The target is a Cyanovirin-N domain-containing protein from Aspergillus.

Target sequence: MSFSQSSFNITLENRGGKIFLSCEAESESGNVRYTEIELDEKIGNNGGFFGPGSNFTQTARNVQLEFDGHVPCLKAEFQMSSGNYRDRMESINLDEYIGNDNGNLVWNV

Starting nanobody binder, with residues numbered sequentially along the chain: QVQLQESGGGLVQAGSSLRLACAATGSTSSIYSMGWYRQAPGKQRGMVAIIRSDGSTAYADSVKGRFTISRDNAKNTVYLQMNSLKPEDTATYYCHANSLRISFSGSGGGQYWGQGTQVTVSS

Here is the predicted structure of the unmutated complex.
């Protein structure tokens, strides 16, 4: 199930040039704990779009987290093979790909 | 673009109450959530309480049942009512806010911190 429904203070962190999603997530016991997951681990730039892969930040700019209601959307402008950036912001719904497992952010593959 | 100002800290005896306030100014319509963090000397800053724009709340286990977070939307102010204070609650308390849009680049735009207010609880 989506992580956002059981998580607070959802934000982005820069760690060594890698982007992490972080939050205070509820455990099964109802306690809240800090957790983070490296978005660069499984997200890539697939032909100018978000897709499976890694290190999407290496060819992205204007990376943002934006809430549509309570839905955390990751957004970025991607560089194409030509070297030019696409003329629009791409968006991915992180709730489709990330879950909360007992207070730990995990990938929902 | 958002500024946070804390108030209400002080020195009290164990068992007393205090009420902290955090007033937000600037581009406050974009604020998604607000909350309180605290840091005691030699410790990492830790979450105390968070309130989202939909009114949902979360608390650190150590303060549940003693602390209550609330928000006055008309004043763009959040409050932390701290009851049954213990010496272990002694810390600098920081107000924190997230906006609806958080940028990865730069200074971490969309996250905001106050200057902090000291709470000291003597035994």
């Amino acid at each position: 199930m989506s992580f956002s429904q059981s998580s607070f203070n959802i934000t982005l962190e820069n760690r060594g040039g890698k982007i992490f999603l972080s939050c205070e997530a509820e455990s099964e016991s109802g306690n809240v704990r800090y957790t983070e997951i490296e978005l660069d681990e499984k997200i890539g730039n697939n032909g100018g779009f978000f897709g499976p892969g890694s290190n999407f930040t290496q060819t992205a700019r204007n990376v943002q987290l934006e809430f549509d209601g309570h839905v955390p959307c990751l957004k970025a402008e991607f560089q194409m093979s030509s070297g030019n950036y696409r003329d629009r912001m791409e968006s991915i719904n992180l709730d489709e790909y990330i879950g909360n497992d007992n207070g730990n952010l995990v990938w929902n593959v | 673009q958002v500024q946070l100002q804390e108030s209400g800290g002080g020195l009290v005896q164990a068992g007393s109450s205090l009420r902290l306030a955090c007033a937000a100014t600037g581009s406050t319509s974009s604020i998604y959530s607000m909350g309180w963090y605290r840091q005691a000397p030699g410790k990492q800053r830790g979450m105390v309480a968070i309130i989202r724009s939909d009114g949902s709340t979360a608390y650190a286990d150590s303060v549940k049942g003693r602390f209550t977070i609330s928000r006055d939307n008309a004043k763009n102010t959040v409050y932390l009512q701290m009851n049954s204070l213990k010496p272990e609650d002694t810390a600098t308390y920081y107000c924190h806010a997230n906006s609806l849009r958080i940028s990865f680049s730069g200074s971490g735009g969309g996250q905001y911190w106050g200057q902090g207010t000291q709470v000291t609880v003597s035994s």

Every structure and outcome described here was computed by a predictive model rather than measured.

## Trial 1: S103T

S103T added a methyl group to a serine in the binder's CDR3 loop that only grazed target V63 and Q64. When it came to predicted binding, the design stayed about where it was. The threonine rested against target Q64, but that small extra contact apparently counted for little, and the starting design was retained.

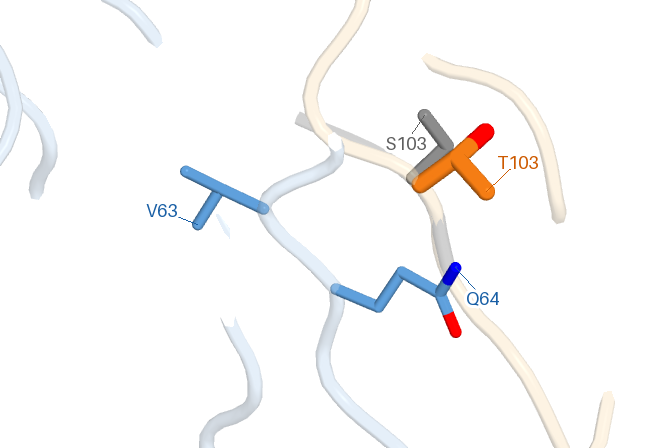
Binder mutation S103T beside target V63 and Q64, with the old side chain in gray, the new one in orange and target residues in blue. Here and below, any dashes link polar atoms that lie close in one sampled model; the text goes by what most predictions agree on, which may be fewer bonds.

## Trial 2: R101P

R101P replaced a CDR3 arginine that lay against target Q64 and hydrogen-bonded to it. Predicted binding with the proline worsened sharply, and it was discarded. The model could no longer place the binder reliably. Besides removing the arginine's contacts, proline probably distorted a stretch in which binder residues 100, 102 and 104 paired with the backbone of a target strand.

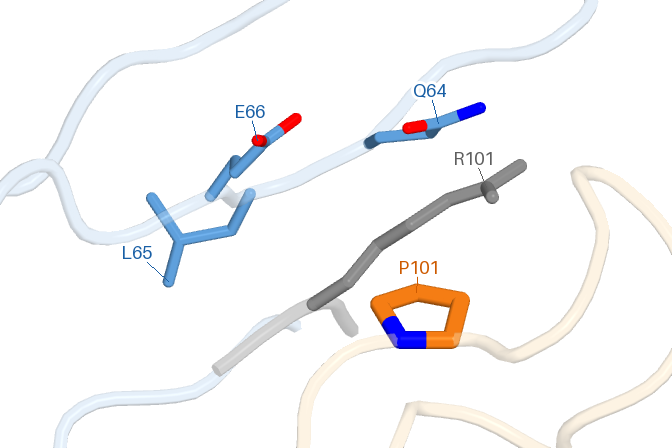
R101P laid onto the earlier design's pose, with target Q64, L65 and E66.

## Trial 3: N98G+L100I+F104Y

These mutations all fell in CDR3. Binder N98 hydrogen-bonded to target N9, and L100 paired its backbone with target F67. Binder F104 did likewise with target V63, while its ring sat among target L12, N14, I19 and V63. Together, the changes strongly disfavored modelled binding and were dropped. No dependable complex emerged. Glycine may have loosened the loop, or the branched isoleucine may have strained it, but the effects could not be separated.

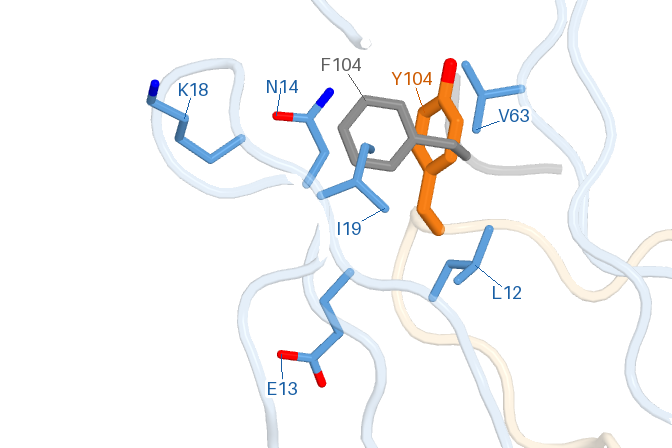
F104Y from trial 3, with target L12, E13, N14, K18, I19 and V63.

## Trial 4: R52L

R52L changed a CDR2 arginine that hydrogen-bonded to the backbone of target S4 and S7 and leaned on target F8. Incorporating leucine reduced the expected affinity, so arginine stayed. The variant's position on the target was uncertain. A likely cause was that leucine, shorter and without a side-chain donor, could not satisfy those backbone carbonyls.

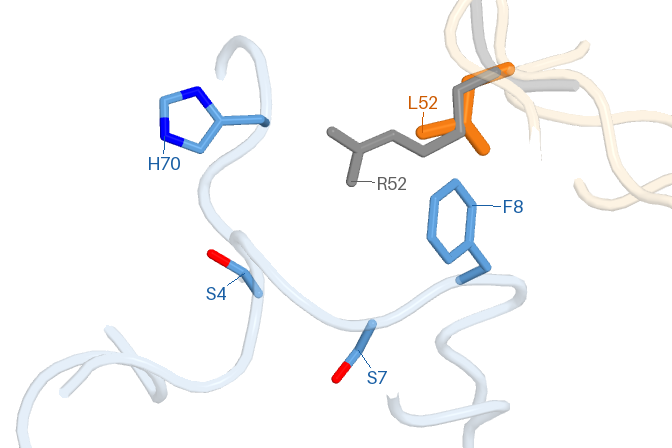
R52L shown with target S4, S7, F8 and H70.

## Trial 5: F104R

F104R put a flexible, charged side chain in place of the CDR3 ring that nestled among target L12, N14, I19 and V63. Per the model, binding moved far downward relative to the best design so far, and the mutation was rejected. There was no trustworthy pose to inspect, but this largely nonpolar patch would presumably do little to compensate for burying a charge.

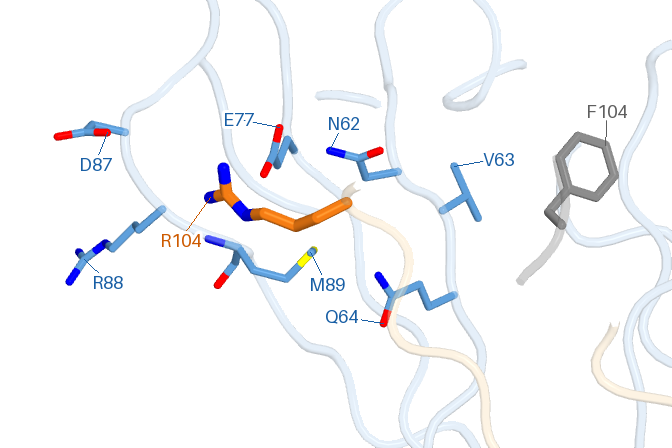
F104R superimposed on the earlier design's pose, with target residues including V63, Q64, E77 and M89.

## Trial 6: N98L+L100S+F104Y

This CDR3 combination replaced the asparagine bonded to target N9, the leucine whose backbone paired with target F67, and the phenylalanine beside target I19 and V63. As for predicted binding, it stayed about level, and the starting design remained the best design so far.

Binder L98 lay against target N9 and T11, and S100 kept the backbone bond. Binder Y104 held on to target I19 and V63 and gained a hydrogen bond to N14, though contact with L12 went. Binder Q111 also lost its packing against target T11, so gains and losses may have cancelled. Since tyrosine was tolerated here, the drop in trial 3 more likely involved N98G or L100I.

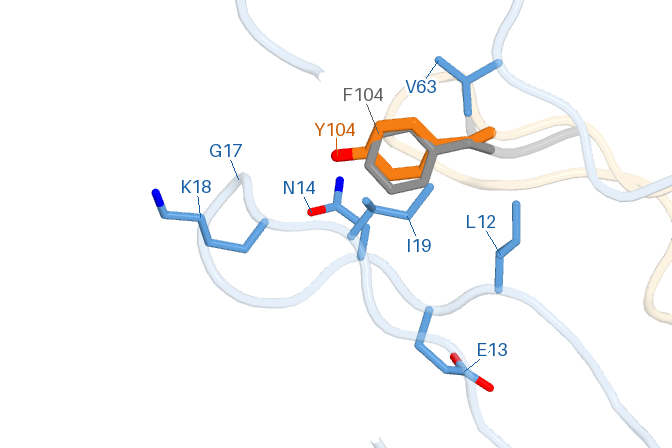
F104Y from trial 6, with target residues including L12, N14, I19 and V63.

## Trial 7: L100F

L100F introduced an aromatic ring at a CDR3 position that engaged target F67 through a backbone hydrogen bond. Computed binding with it held roughly steady, and it was not adopted. The phenylalanine kept that bond and added side-chain contact with target F67, while binder Y37, in the framework, lost its hydrogen bond to target E24. One change may have offset the other.

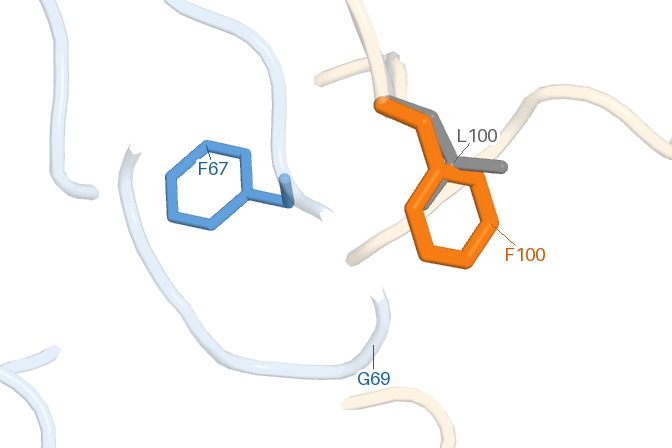
L100F alongside target F67 and G69.

## Trial 8: Y32L

Y32L exchanged a CDR1 tyrosine that touched target F67 and H70 and hydrogen-bonded to the histidine. Leucine in this part of the interface favored predicted binding, and the variant became the best design so far. It still touched both target residues, without the hydrogen bond. Meanwhile binder R52 came against target H70, and binder S53 formed a hydrogen bond to it. The smaller side chain plausibly preserved the hydrophobic contact while letting CDR2 close around the histidine.

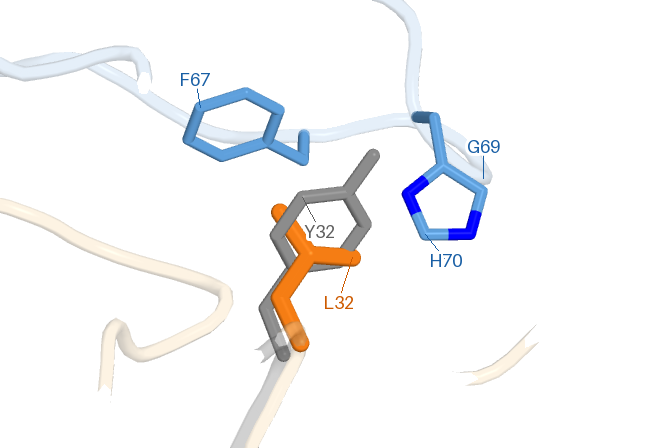
Y32L with target F67, G69 and H70.

## Trial 9: F104P

With Y32L in place, F104P replaced the CDR3 residue that now contacted target L12, E13, N14, I19 and V63 and paired with the V63 backbone. Incorporating proline greatly reduced the predicted affinity, and phenylalanine was kept. The model found no convincing binding mode. Proline lacks both a broad aromatic face and a backbone NH, so packing and strand pairing may have suffered together.

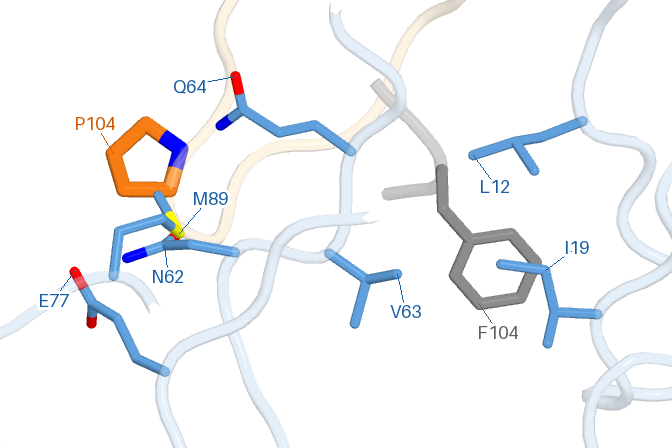
F104P overlaid on the earlier design's pose, with target residues including L12, I19, V63 and Q64.

## Trial 10: L32G

L32G removed the CDR1 side chain that lay against target F67 and H70. In the model, binding fell far below that of the best design so far, so leucine stayed. The binder's placement became unreliable. Position 32 seemed to need some hydrophobic bulk, which tyrosine and leucine both supplied, and glycine may also have made the loop too mobile.

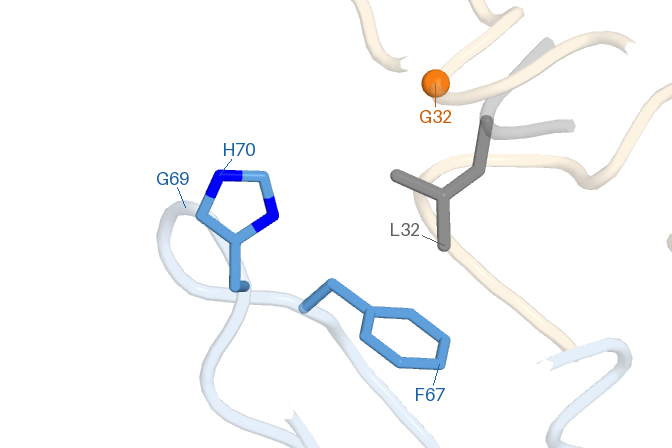
L32G with target F67, G69 and H70.

## Trial 11: L100K

L100K placed a positive charge at the CDR3 position whose backbone was bonded to target F67. When it came to this mutation, predicted binding got better, and it was carried forward with Y32L. The lysine made the same backbone bond and showed no new interaction, so the contacts did not explain the gain. A long-range attraction to the acidic target was conceivable, but only a guess.

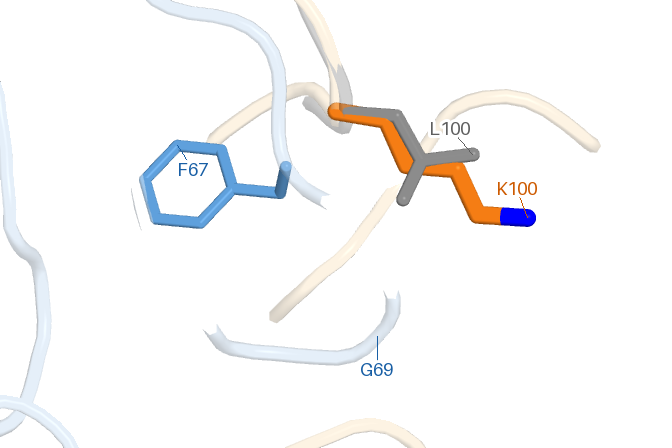
L100K next to target F67 and G69.

## Trial 12: I102F

I102F enlarged a CDR3 residue that fitted against target T11 and F67 and paired its backbone with target L65. Modelled binding with phenylalanine worsened greatly, and the mutation was set aside. No well-defined complex remained. The ring was perhaps too large for the space, and isoleucine's branched shape is also well suited to the extended backbone that strand pairing requires.

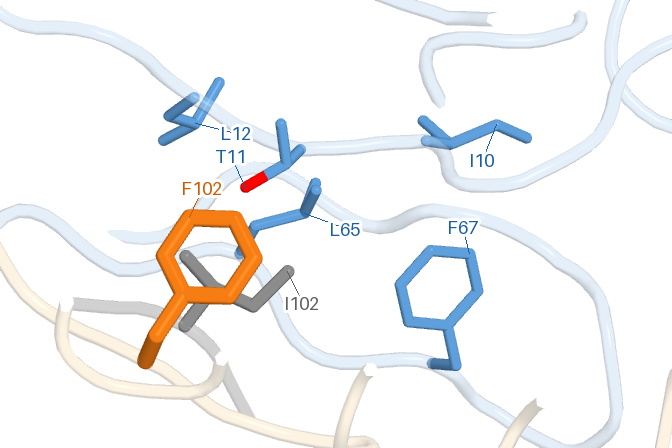
I102F among target I10, T11, L12, L65 and F67.

## Trial 13: I50P

I50P altered a CDR2 isoleucine in contact with target F8, N9 and E24. Proline within this binding region strongly disfavored predicted binding and was not kept. It still reached target F8 but no longer met N9 or E24. The lost packing probably contributed, and proline may also have disturbed the binder strand leading into the CDR2 loop.

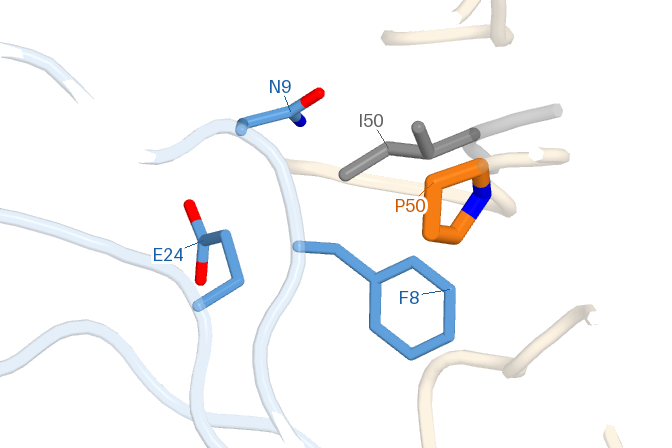
I50P with target F8, N9 and E24.

## Trial 14: F104P

F104P was now made in the design carrying Y32L+L100K, where the phenylalanine touched target L12, N14, I19 and V63 and bonded to the V63 backbone. Incorporating it cut the expected affinity severely, and it was discarded. As in trial 9, the model could not settle on a pose, suggesting that binder K100 did not make up for losing this anchor.

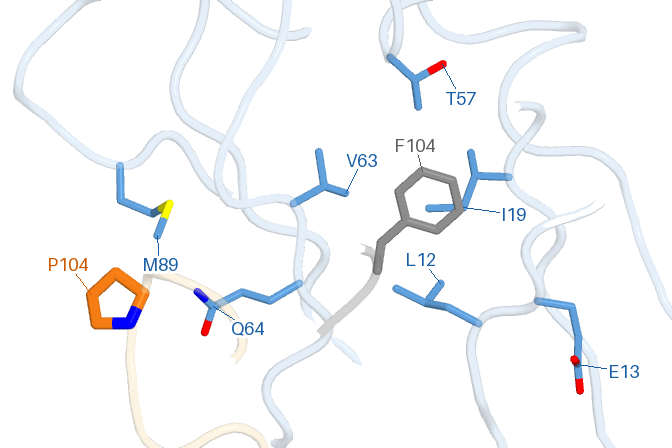
F104P placed on the earlier design's pose, with target residues including L12, E13, I19 and V63.

## Trial 15: A58L+N98L+F104P

This set changed A58 in CDR2, which touched target F8, and two CDR3 residues: N98, by now only brushing target N9 and I10, and F104, seated by target L12, N14, I19 and V63. Per the model, binding moved steeply downward from the best design so far, and none of the mutations was retained. No credible arrangement of the complex was found. F104P could have accounted for that alone, so little could be learned about the two leucines.

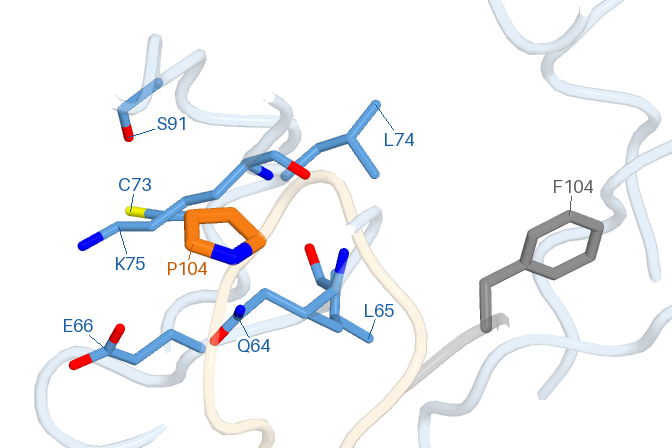
F104P from trial 15 laid onto the earlier design's pose, with target residues including Q64, L65, E66 and L74.

## Trial 16: R52K+S105D+Q111R

These mutations spanned CDR2 and CDR3. Binder R52 lay against target F8 and H70, hydrogen-bonding to H70 and to the backbone of S4 and S7. Binder S105 scarcely reached target V63, while Q111 touched and hydrogen-bonded to target T11. As for predicted binding, it got better, and all three were kept.

Binder K52 preserved the arginine's contacts except the hydrogen bond to target H70, and D105 had no lasting contact with the target. Binder R111 still lay along target T11, but now hydrogen-bonded to the target L12 backbone and formed a salt bridge with E13. That charge pair offered a plausible explanation, although no variant isolated any of these mutations.

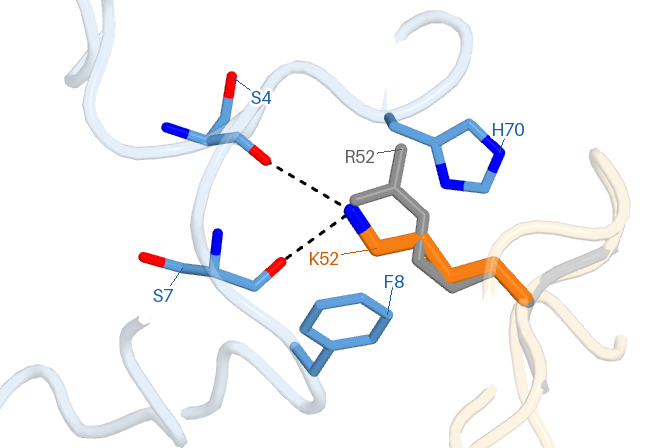
R52K with target S4, S7, F8 and H70.

## The final design

The best design overall carried Y32L+R52K+L100K+S105D+Q111R. It was predicted to bind far better than the starting nanobody, and its interface was modelled with confidence.

Final sequence: QVQLQESGGGLVQAGSSLRLACAATGSTSSILSMGWYRQAPGKQRGMVAIIKSDGSTAYADSVKGRFTISRDNAKNTVYLQMNSLKPEDTATYYCHANSKRISFDGSGGGRYWGQGTQVTVSS

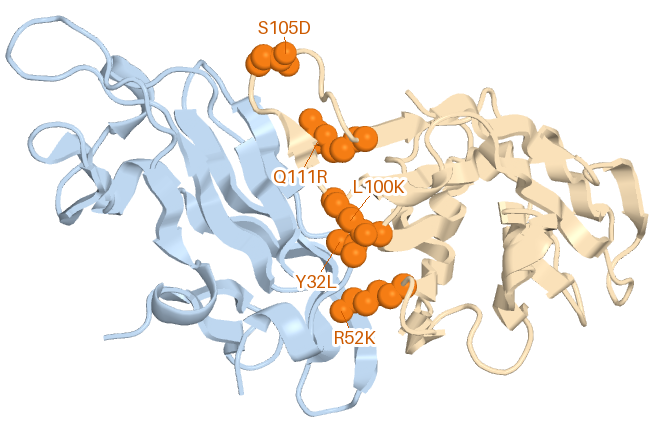
The whole final complex, with the target in pale blue, the binder in pale orange and the side chains that differ from the start as orange spheres.

## What this target wants from a binder

The predictions favored an extended CDR3, with binder positions 100, 102 and 104 pairing with the backbone of target F67, L65 and V63. Position 104 called for an aromatic ring, with tyrosine tolerated in one combination, and 102 preferred isoleucine to phenylalanine. Position 100 accepted varied side chains, with lysine faring best. Binder R101 engaged target Q64 and E66, and R111 met target E13, though its benefit was seen only alongside other mutations.

Elsewhere, the model favored a medium-sized hydrophobic residue at binder position 32 against target F67 and H70, isoleucine at 50 against target F8, N9 and E24, and a long, positively charged donor at 52 for the target S4 and S7 backbone. Binder framework residues Y37, M47, D61 and K64 also made contacts but were never varied.

The predictions argued against proline at binder positions 50, 101 and 104, glycine at 32, leucine at 52, an aromatic ring at 102, and arginine in place of the ring at 104.